# Mutating a minibinder against an Activator of Hsp90 ATPase 1 family protein

The target is an Activator of Hsp90 ATPase 1 family protein from Actinomycetes.

Target sequence: MTTVRHRLTGSIEVALPPAQAFRLFTPRGEQDWVDGWVPHFPDNPDDDTQPGTVFETNAHGEHTVWVVLDREPGRAISYARTTVGNRAGTVAVLLREAPGGSTVTVSYDLTALSESGRAELDAFAAGYPAFLKSWHDTIRAKITGPQPDNPNIAA

Starting binder sequence: DVDFEDMSEDELFDFFLRMFMRLLRERGFDDDDDEYLASFRDIFNVFRRAIRRADDDDDDDDDDDDRRLRKEFIDGLASALHSLLNGSML

This is the structural model for those sequences.
Amino acid sequence: MTTVRHRLTGSIEVALPPAQAFRLFTPRGEQDWVDGWVPHFPDNPDDDTQPGTVFETNAHGEHTVWVVLDREPGRAISYARTTVGNRAGTVAVLLREAPGGSTVTVSYDLTALSESGRAELDAFAAGYPAFLKSWHDTIRAKITGPQPDNPNIAA
Amino acid sequence: DVDFEDMSEDELFDFFLRMFMRLLRERGFDDDDDEYLASFRDIFNVFRRAIRRADDDDDDDDDDDDRRLRKEFIDGLASALHSLLNGSML
């Protein structure tokens, strides 16, 4: 039995209120915590979250085109994306207030466009819990990381 | 440097588990975290099933094709583990 489409949803807790946490999931804001994420905007917009905004990434040997579909500042942002010949679909991020910060729900709806894309997508689906945990742990490390002013004094 | 062609499934599991634990440590994460390790096993099982289908082909065809498919699955496993920890799938 071979599945070419995966719909994946899960949540993480982020220790920032939604208005502050929202930036982490914007195209430019992901640069704060995602290694190798460098969005290129052909139109170089001031507002990188306006619906219809297009950007490109070239991470980990993959060229991906993104389009911002929808945004509600502090609450939600969604994207269409395609890695040509490999996979395409949508990514949605929803934030709600929670004790200690935000609950951030992340949903992927991706369809494989090739056999290699299917294999990669199957692995992504199998590892989705760890993928989200990696987001959580990376973001937490960034929020609570060493004080850059006086790291040696704390020791 | 590592020759995967002659490794058993158990040897592949041990090798990639050690690699995954090293990647976790490099990120400052707990390399014995139950959720990370459970997902590693699930990911490995995706590739284990693919390797077994390639090995179960009844055709006594060219062994070079089977080795190439096995290498491609092994390379895909390495890539999947790296990508999981780099957050590259926004």

Every structure described here, and every gain, loss or lack of change in binding, is a computational estimate rather than a measurement.

## Binder helix 2 and its neighbours

Trial 1. The binder mutations are S to G at position 39, L to V at 84 and L to Q at 90. S39 hydrogen-bonds to the backbone of target A130, L84 rests against target G127, A130 and F131, and L90 against target E30, W37 and W66. Do these mutations improve complementarity?

Result: No, predicted binding worsens greatly, and the binder cannot be placed reliably. The loss cannot be assigned to one mutation. The starting sequence remains the working design.

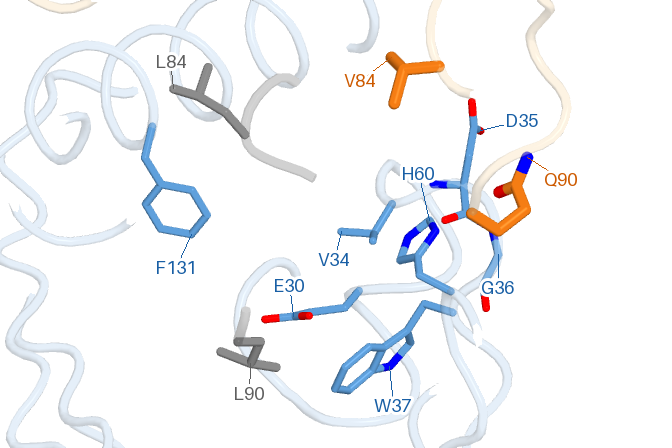
L to Q at 90 and L to V at 84, overlaid on the earlier pose near target W37 and F131, with old side chains gray, new ones orange and target residues blue. Throughout, dashed lines are the polar contacts of just the one model drawn; the text counts only contacts that most of the models share.

Trial 2. What happens to complex formation with S to W at position 39 alone, replacing the serine that sits against target A130?

Result: It is predicted to be strongly disfavoured. Tryptophan reaches target G127, A130, F131 and S134, but the hydrogen bond disappears and binder Y36 loses touch with target A130. The large ring probably disturbs closely fitted helices.

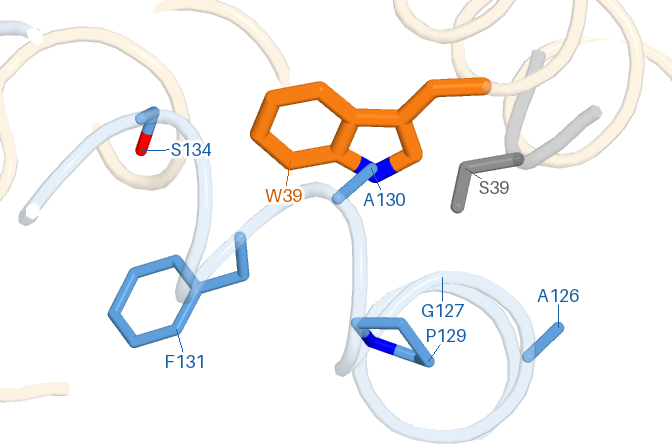
S to W at 39, with target G127, A130, F131 and S134.

Trial 3. This variant has F to E at position 29, E to Q at 35 and L to M at 85. F29 touches target D137, E35 touches target P129 and K133, and the L85 backbone hydrogen-bonds to target S134. Is it a stronger or weaker candidate?

Result: Weaker, by prediction. E29 puts a negative charge beside target D137, while Q35 still touches target K133 but has no charge to attract it. Poorer electrostatics may contribute, as may the lost hydrogen bond from binder S39.

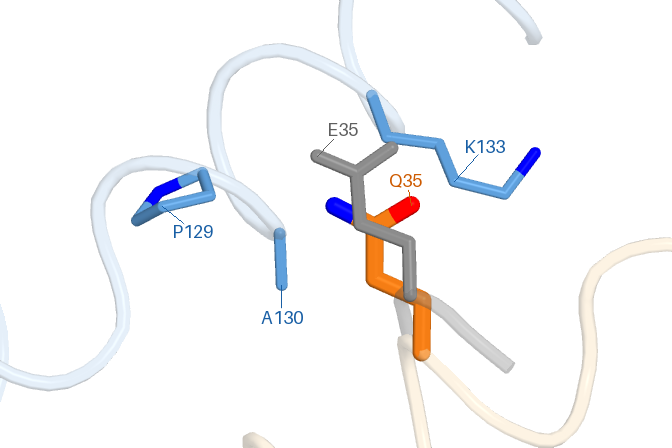
E to Q at 35, with target P129, A130 and K133.

Trial 4. Take Y to A at position 36, F to Q at 47 and L to F at 84. Y36 hydrogen-bonds to target S134 and D137, F47 meets target A123, and L84 lies against target G127, A130 and F131. Does the fit improve?

Result: No, modelled binding is much worse, with no dependable arrangement of the complex. Losing the tyrosine's bonds and crowding position 84 are both plausible causes.

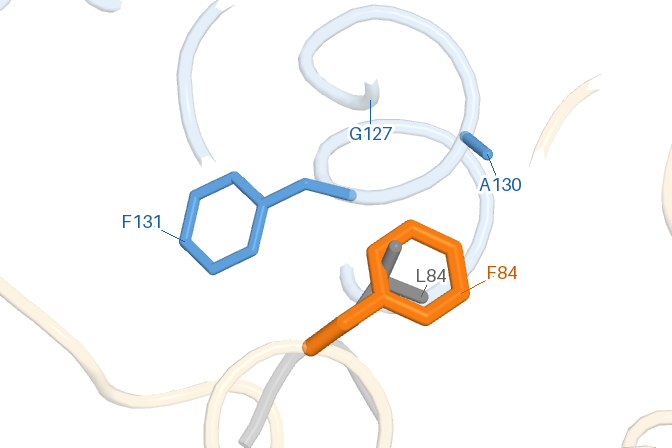
L to F at 84, with target G127, A130 and F131.

Trial 5. How does S to L at position 39, removing the hydroxyl beside target A130, affect complex formation?

Result: It is predicted to be heavily disfavoured, and no clear binding mode emerges. Together with the tryptophan variant, this suggests that the site needs a small side chain able to hydrogen-bond.

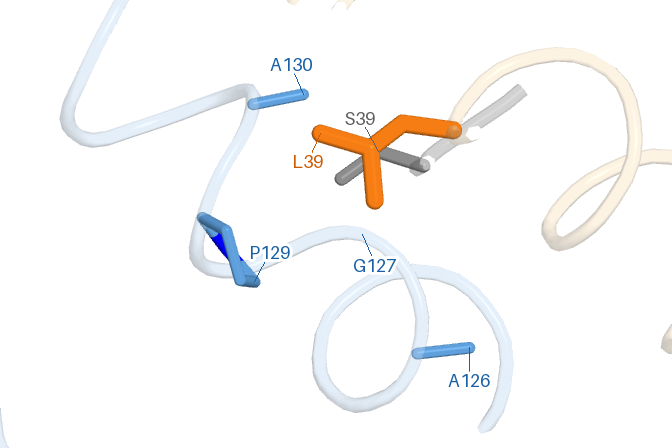
S to L at 39, with target A126, G127 and A130.

Trial 6. The mutations are F to L at position 29, Y to Q at 36 and A to Q at 80. F29 and Y36 both contact target D137, while A80 grazes target A123. Would this candidate be stronger or weaker?

Result: Far weaker, the prediction suggests, and its placement is uncertain. Glutamine can hydrogen-bond but may not replace the tyrosine's reach and flat surface, although the other mutations could also matter.

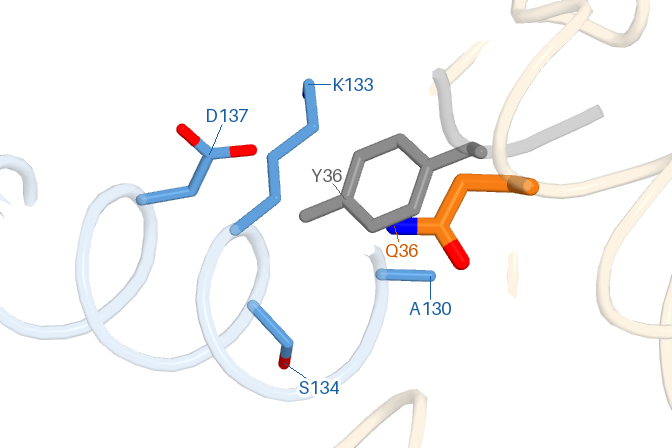
Y to Q at 36, with target K133, S134 and D137.

## The binder's tail and helical faces

Trial 7. Consider L to M at position 84, G to F at 87 and L to G at 90. L84 contacts target G127, A130 and F131, G87 skims target V34, F131 and W135, and L90 nestles against target E30, W37 and W66. Does complementarity improve?

Result: No, computed binding worsens. F87 gains target E30, V34, W37 and W135, but M84 keeps only target G127, and G90 makes only backbone hydrogen bonds, to target R81 and R87. The new aromatic contacts apparently do not repay the lost packing.

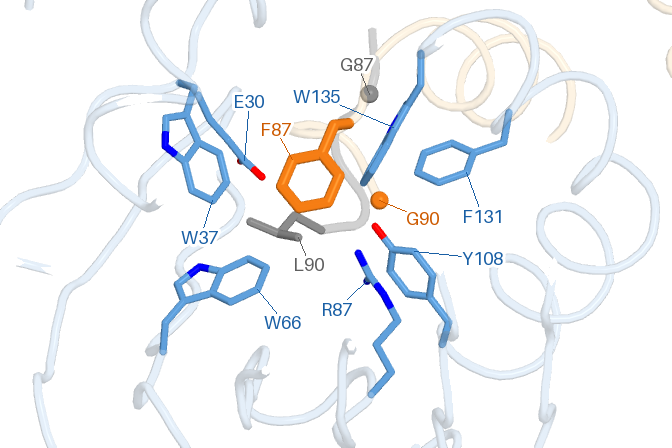
L to G at 90 and G to F at 87, with the old binder overlaid on the new pose near target W37, W66 and W135.

Trial 8. Next come R to L at position 27, E to D at 35 and F to L at 47. R27 hydrogen-bonds to target T138, E35 touches target P129 and K133, and F47 touches target A123. What is the effect on complex formation?

Result: It is predicted to be essentially unaffected. L27 has no lasting contact, D35 keeps target P129, and L47 only brushes the target. The lost contacts may be minor, or offset by new ones such as binder V46 with target A126. The working design stays unchanged.

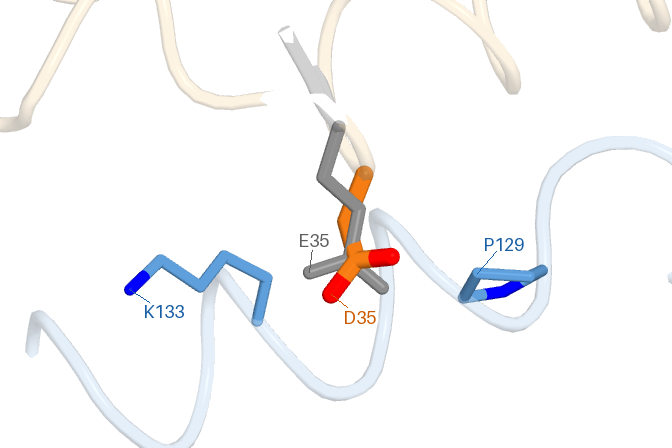
E to D at 35, with target P129 and K133.

Trial 9. This variant carries Y to V at position 36, S to I at 39 and N to V at 86. Y36 hydrogen-bonds to target S134 and D137, S39 to target A130, and N86 touches target H60. Is it stronger or weaker?

Result: Much weaker in the model, with no trustworthy docking. Neither branched hydrophobic side chain in helix 2 can supply the original hydrogen bonds, which likely contributes.

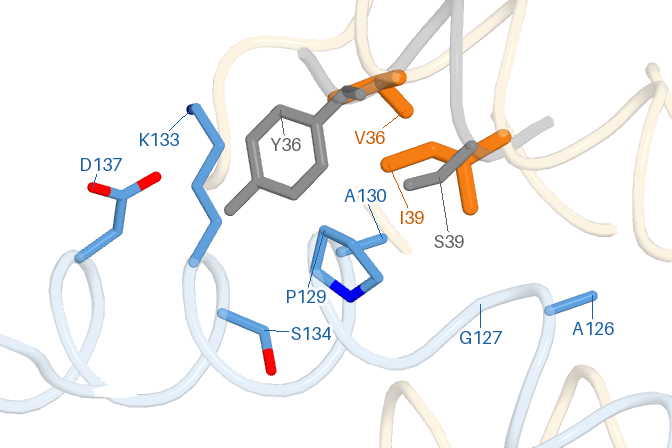
S to I at 39 and Y to V at 36, with target A130, S134 and D137.

Trial 10. Does G to I at position 76, a helix 3 site with no persistent target contact, improve complementarity?

Result: Yes, predicted binding improves, and this becomes the working design. I76 lies against target A119 and E120, probably filling space that glycine leaves empty. Replacing a flexible glycine may also steady the helix.

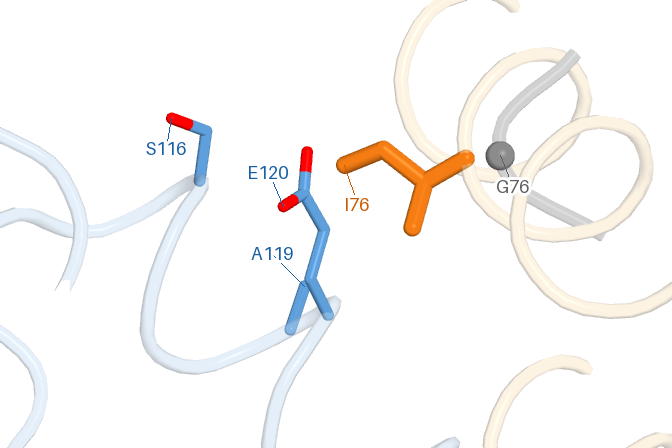
G to I at 76, with target S116, A119 and E120.

## The binder's loops and adjoining helices

Trial 11. Take F to R at position 29, I to S at 43 and S to W at 88. F29 now touches target S134, D137 and T138, I43 covers target A126 and G127, and S88 lightly meets several target residues, including V34 and W37. How does complex formation respond?

Result: It is predicted to be strongly disfavoured, leaving the new contacts unresolved. Lost hydrophobic packing or excess bulk in the tail could be responsible.

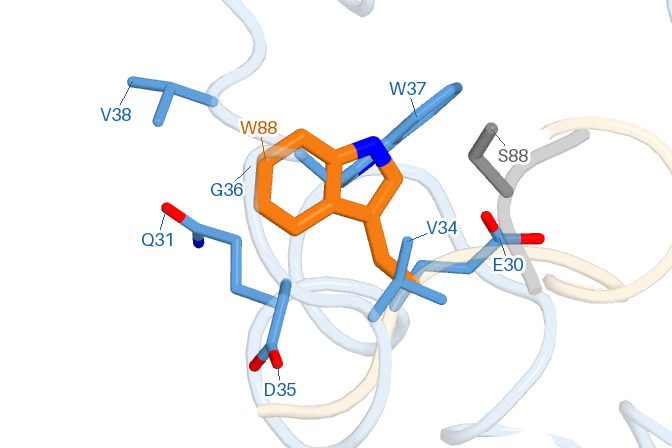
S to W at 88, overlaid on the earlier pose near target E30, V34 and W37.

Trial 12. The mutations are F to Y at position 29, D to W at 42 and G to W at 87. F29 sits against target D137 and its neighbours, D42 meets target A126, and the G87 backbone hydrogen-bonds to target W135. Would this be a stronger or weaker candidate?

Result: Far weaker, as computed, and no reliable complex emerges. All three side chains grow, so crowding is a reasonable guess.

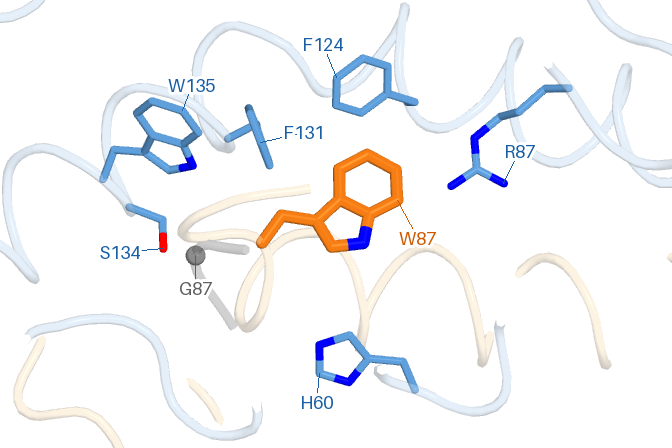
G to W at 87, overlaid on the earlier pose near target H60, F131 and W135.

Trial 13. Consider R to D at position 49, S to G at 88 and L to Q at 90. R49 has no stable target contact, and S88 only glancing ones. L90 now rests on target F124 and F131, its backbone bonded to target R81 and Y108. Does the fit improve?

Result: Yes, modelled binding improves, and all three mutations join the working design. D49 stays out of contact. The G88 backbone takes over from binder G87 in bonding to target W135. Q90 keeps both backbone bonds and target F131, while binder M89 gains a backbone bond to target E30 and contact with target V91. Glycine's flexibility may help the tail settle, though its effect is not isolated. The same mutation at 90 appears in trial 1, so a losing combination does not condemn each member.

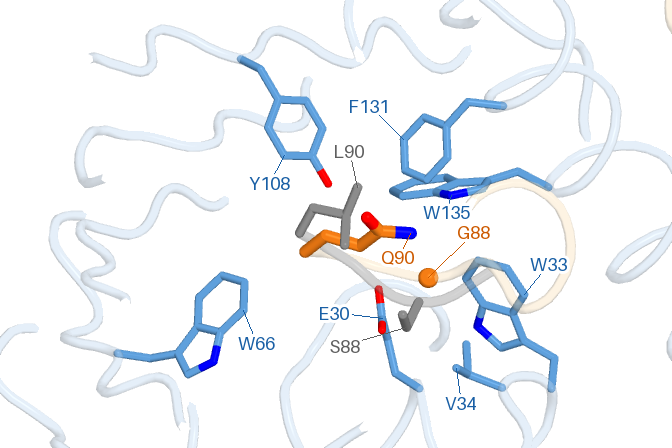
L to Q at 90 and S to G at 88, with target E30, Y108, F131 and W135.

Trial 14. Next are R to Y at position 27, I to Y at 76 and G to L at 87. R27 now lacks a regular partner, I76 touches target S116, A119 and E120, and G87 grazes target V34, S134 and W135. What happens to complex formation?

Result: It is predicted to be disfavoured. Y27 finds no partner, Y76 loses target E120, and L87 makes only faint contacts. Binder F73 and M89 lose target A119 and V91 respectively, perhaps displaced by the added bulk.

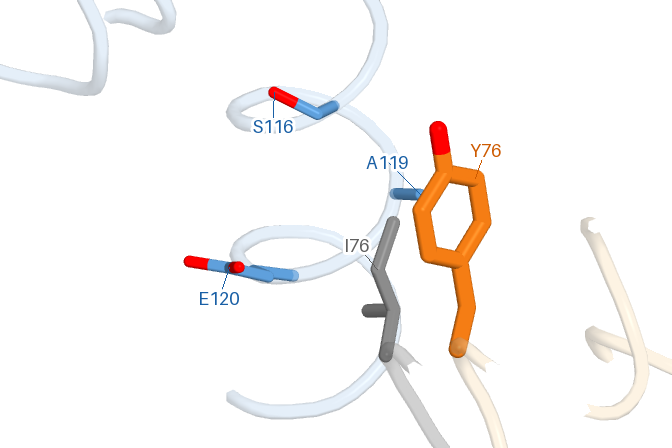
I to Y at 76, with target S116, A119 and E120.

Trial 15. This variant has L to R at position 84, N to Q at 86 and G to Y at 88. L84 covers target G127, A130 and F131, N86 hydrogen-bonds to target H60, and G88 to target W135. Is it stronger or weaker?

Result: Much weaker, by prediction. R84 touches target F124 and F131, and Y88 target A59 and H60, but both those hydrogen bonds vanish and binder M89 loses target E30 and V91. A charge on a nonpolar patch and a displaced tail are likely costs.

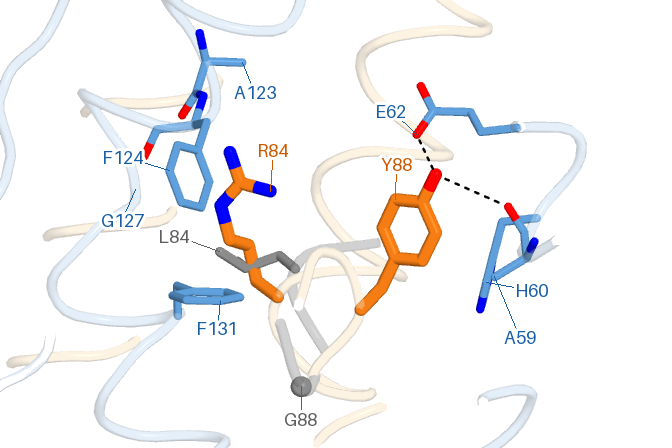
L to R at 84 and G to Y at 88, with target A59, H60, F124 and F131.

Trial 16. Take E to D at position 35, Y to F at 36 and L to E at 85. E35 forms a salt bridge with target K133, Y36 hydrogen-bonds to target S134 and D137, and L85 brushes target S134. Does complementarity improve?

Result: No, computed binding falls sharply, and the binder's position is uncertain. Since D35 is tolerated in trial 8, suspicion falls on the missing tyrosine hydroxyl or the new charge at 85.

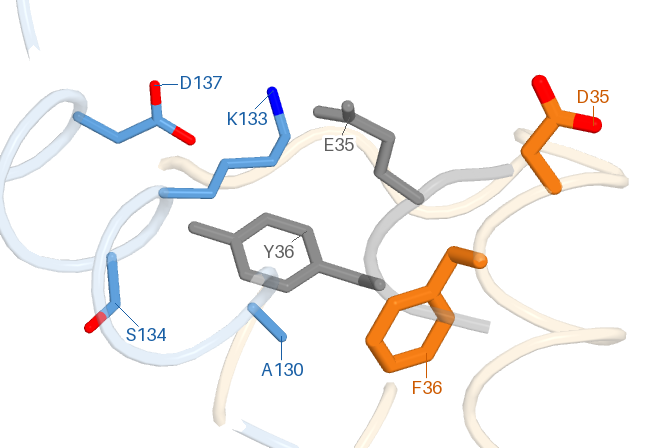
Y to F at 36 and E to D at 35, overlaid on the earlier pose near target K133, S134 and D137.

## Along the target helix

Trial 17. The mutations are D to G at position 6, R to K at 27 and L to A at 84. Only L84 consistently contacts the target, at G127, A130 and F131 and through a backbone bond to S134. How is complex formation affected?

Result: It is predicted to stay about the same, and the mutations are not kept. A84 retains only the backbone bond, suggesting that leucine's packing is dispensable here.

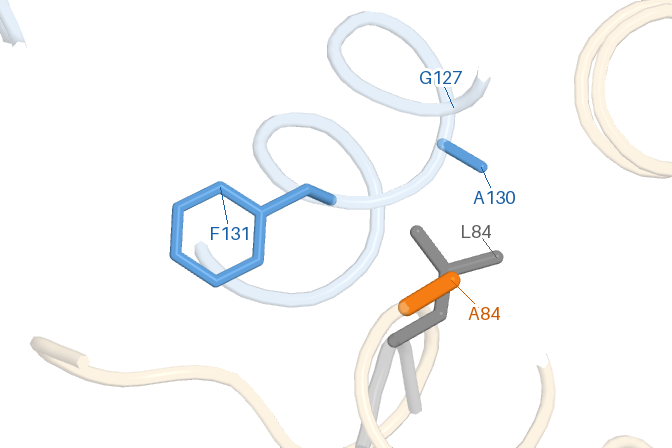
L to A at 84, with target G127, A130 and F131.

Trial 18. Consider F to Y at position 13, A to D at 50 and F to L at 73. F73 touches target A119, while the others have no lasting target contact. Would this candidate be stronger or weaker?

Result: Stronger, the model suggests, and all three are kept. D50 forms a salt bridge with target R118, though it also lies near target D122, a like charge. Y13 stays out of contact, L73 only skims target A119, and binder V46 gains target D122. The salt bridge is a plausible contributor but is not tested alone.

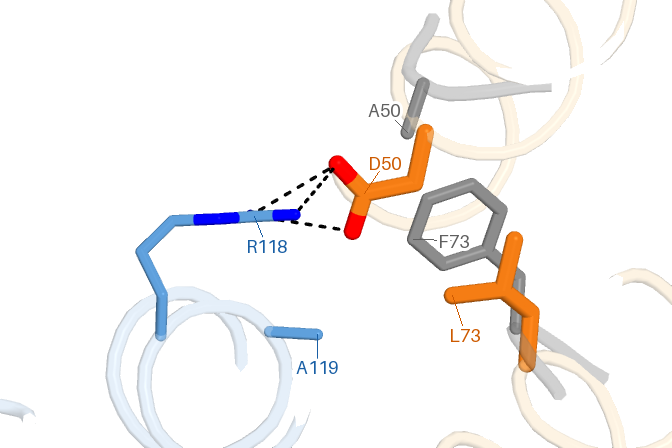
A to D at 50 and F to L at 73, with target R118 and A119.

## The whole interface

The best design combines the mutations of trials 10, 13 and 18. It is predicted to bind far better than the start, with a confidently modelled interface.

Final binder sequence: DVDFEDMSEDELYDFFLRMFMRLLRERGFDDDDDEYLASFRDIFNVFRDDIRRADDDDDDDDDDDDRRLRKELIDILASALHSLLNGGMQ

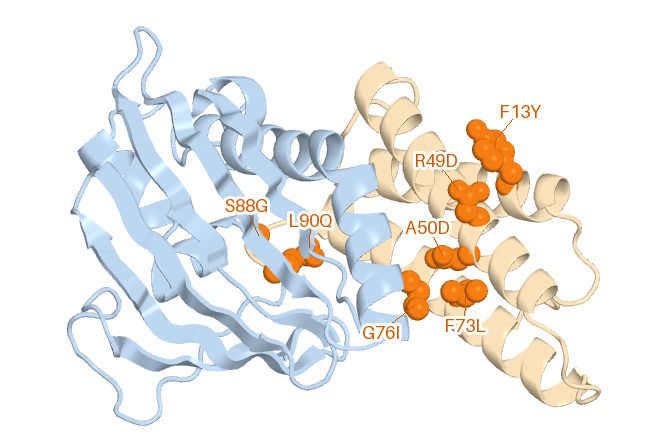
The final complex, with the target pale blue, the binder pale orange and side chains that differ from the start as orange spheres.

The predictions favour a binder whose helix 2 fits closely along target residues A126 to D137. The clearest preference is for small, hydrogen-bonding serine at binder position 39, where tryptophan or leucine alone is very costly. Tyrosine at 36 supplies both packing and hydrogen bonds, and every variant replacing it fares far worse, although always alongside other mutations. Binder F29 and I43 add hydrophobic contact on either side.

Further along, the predictions favour isoleucine at 76 against target A119 and E120, and possibly an acidic residue at 50 facing target R118. In the tail, they favour glycines at 87 and 88, backbone hydrogen bonds, and M89 tucked among target W37, W66, Y79 and W135. Leucine or alanine serves at 84.

With less certainty, because the mutations come in groups, the predictions argue against bulky residues at 87 and 88, arginine at 84 and a negative charge at 29 beside target D137.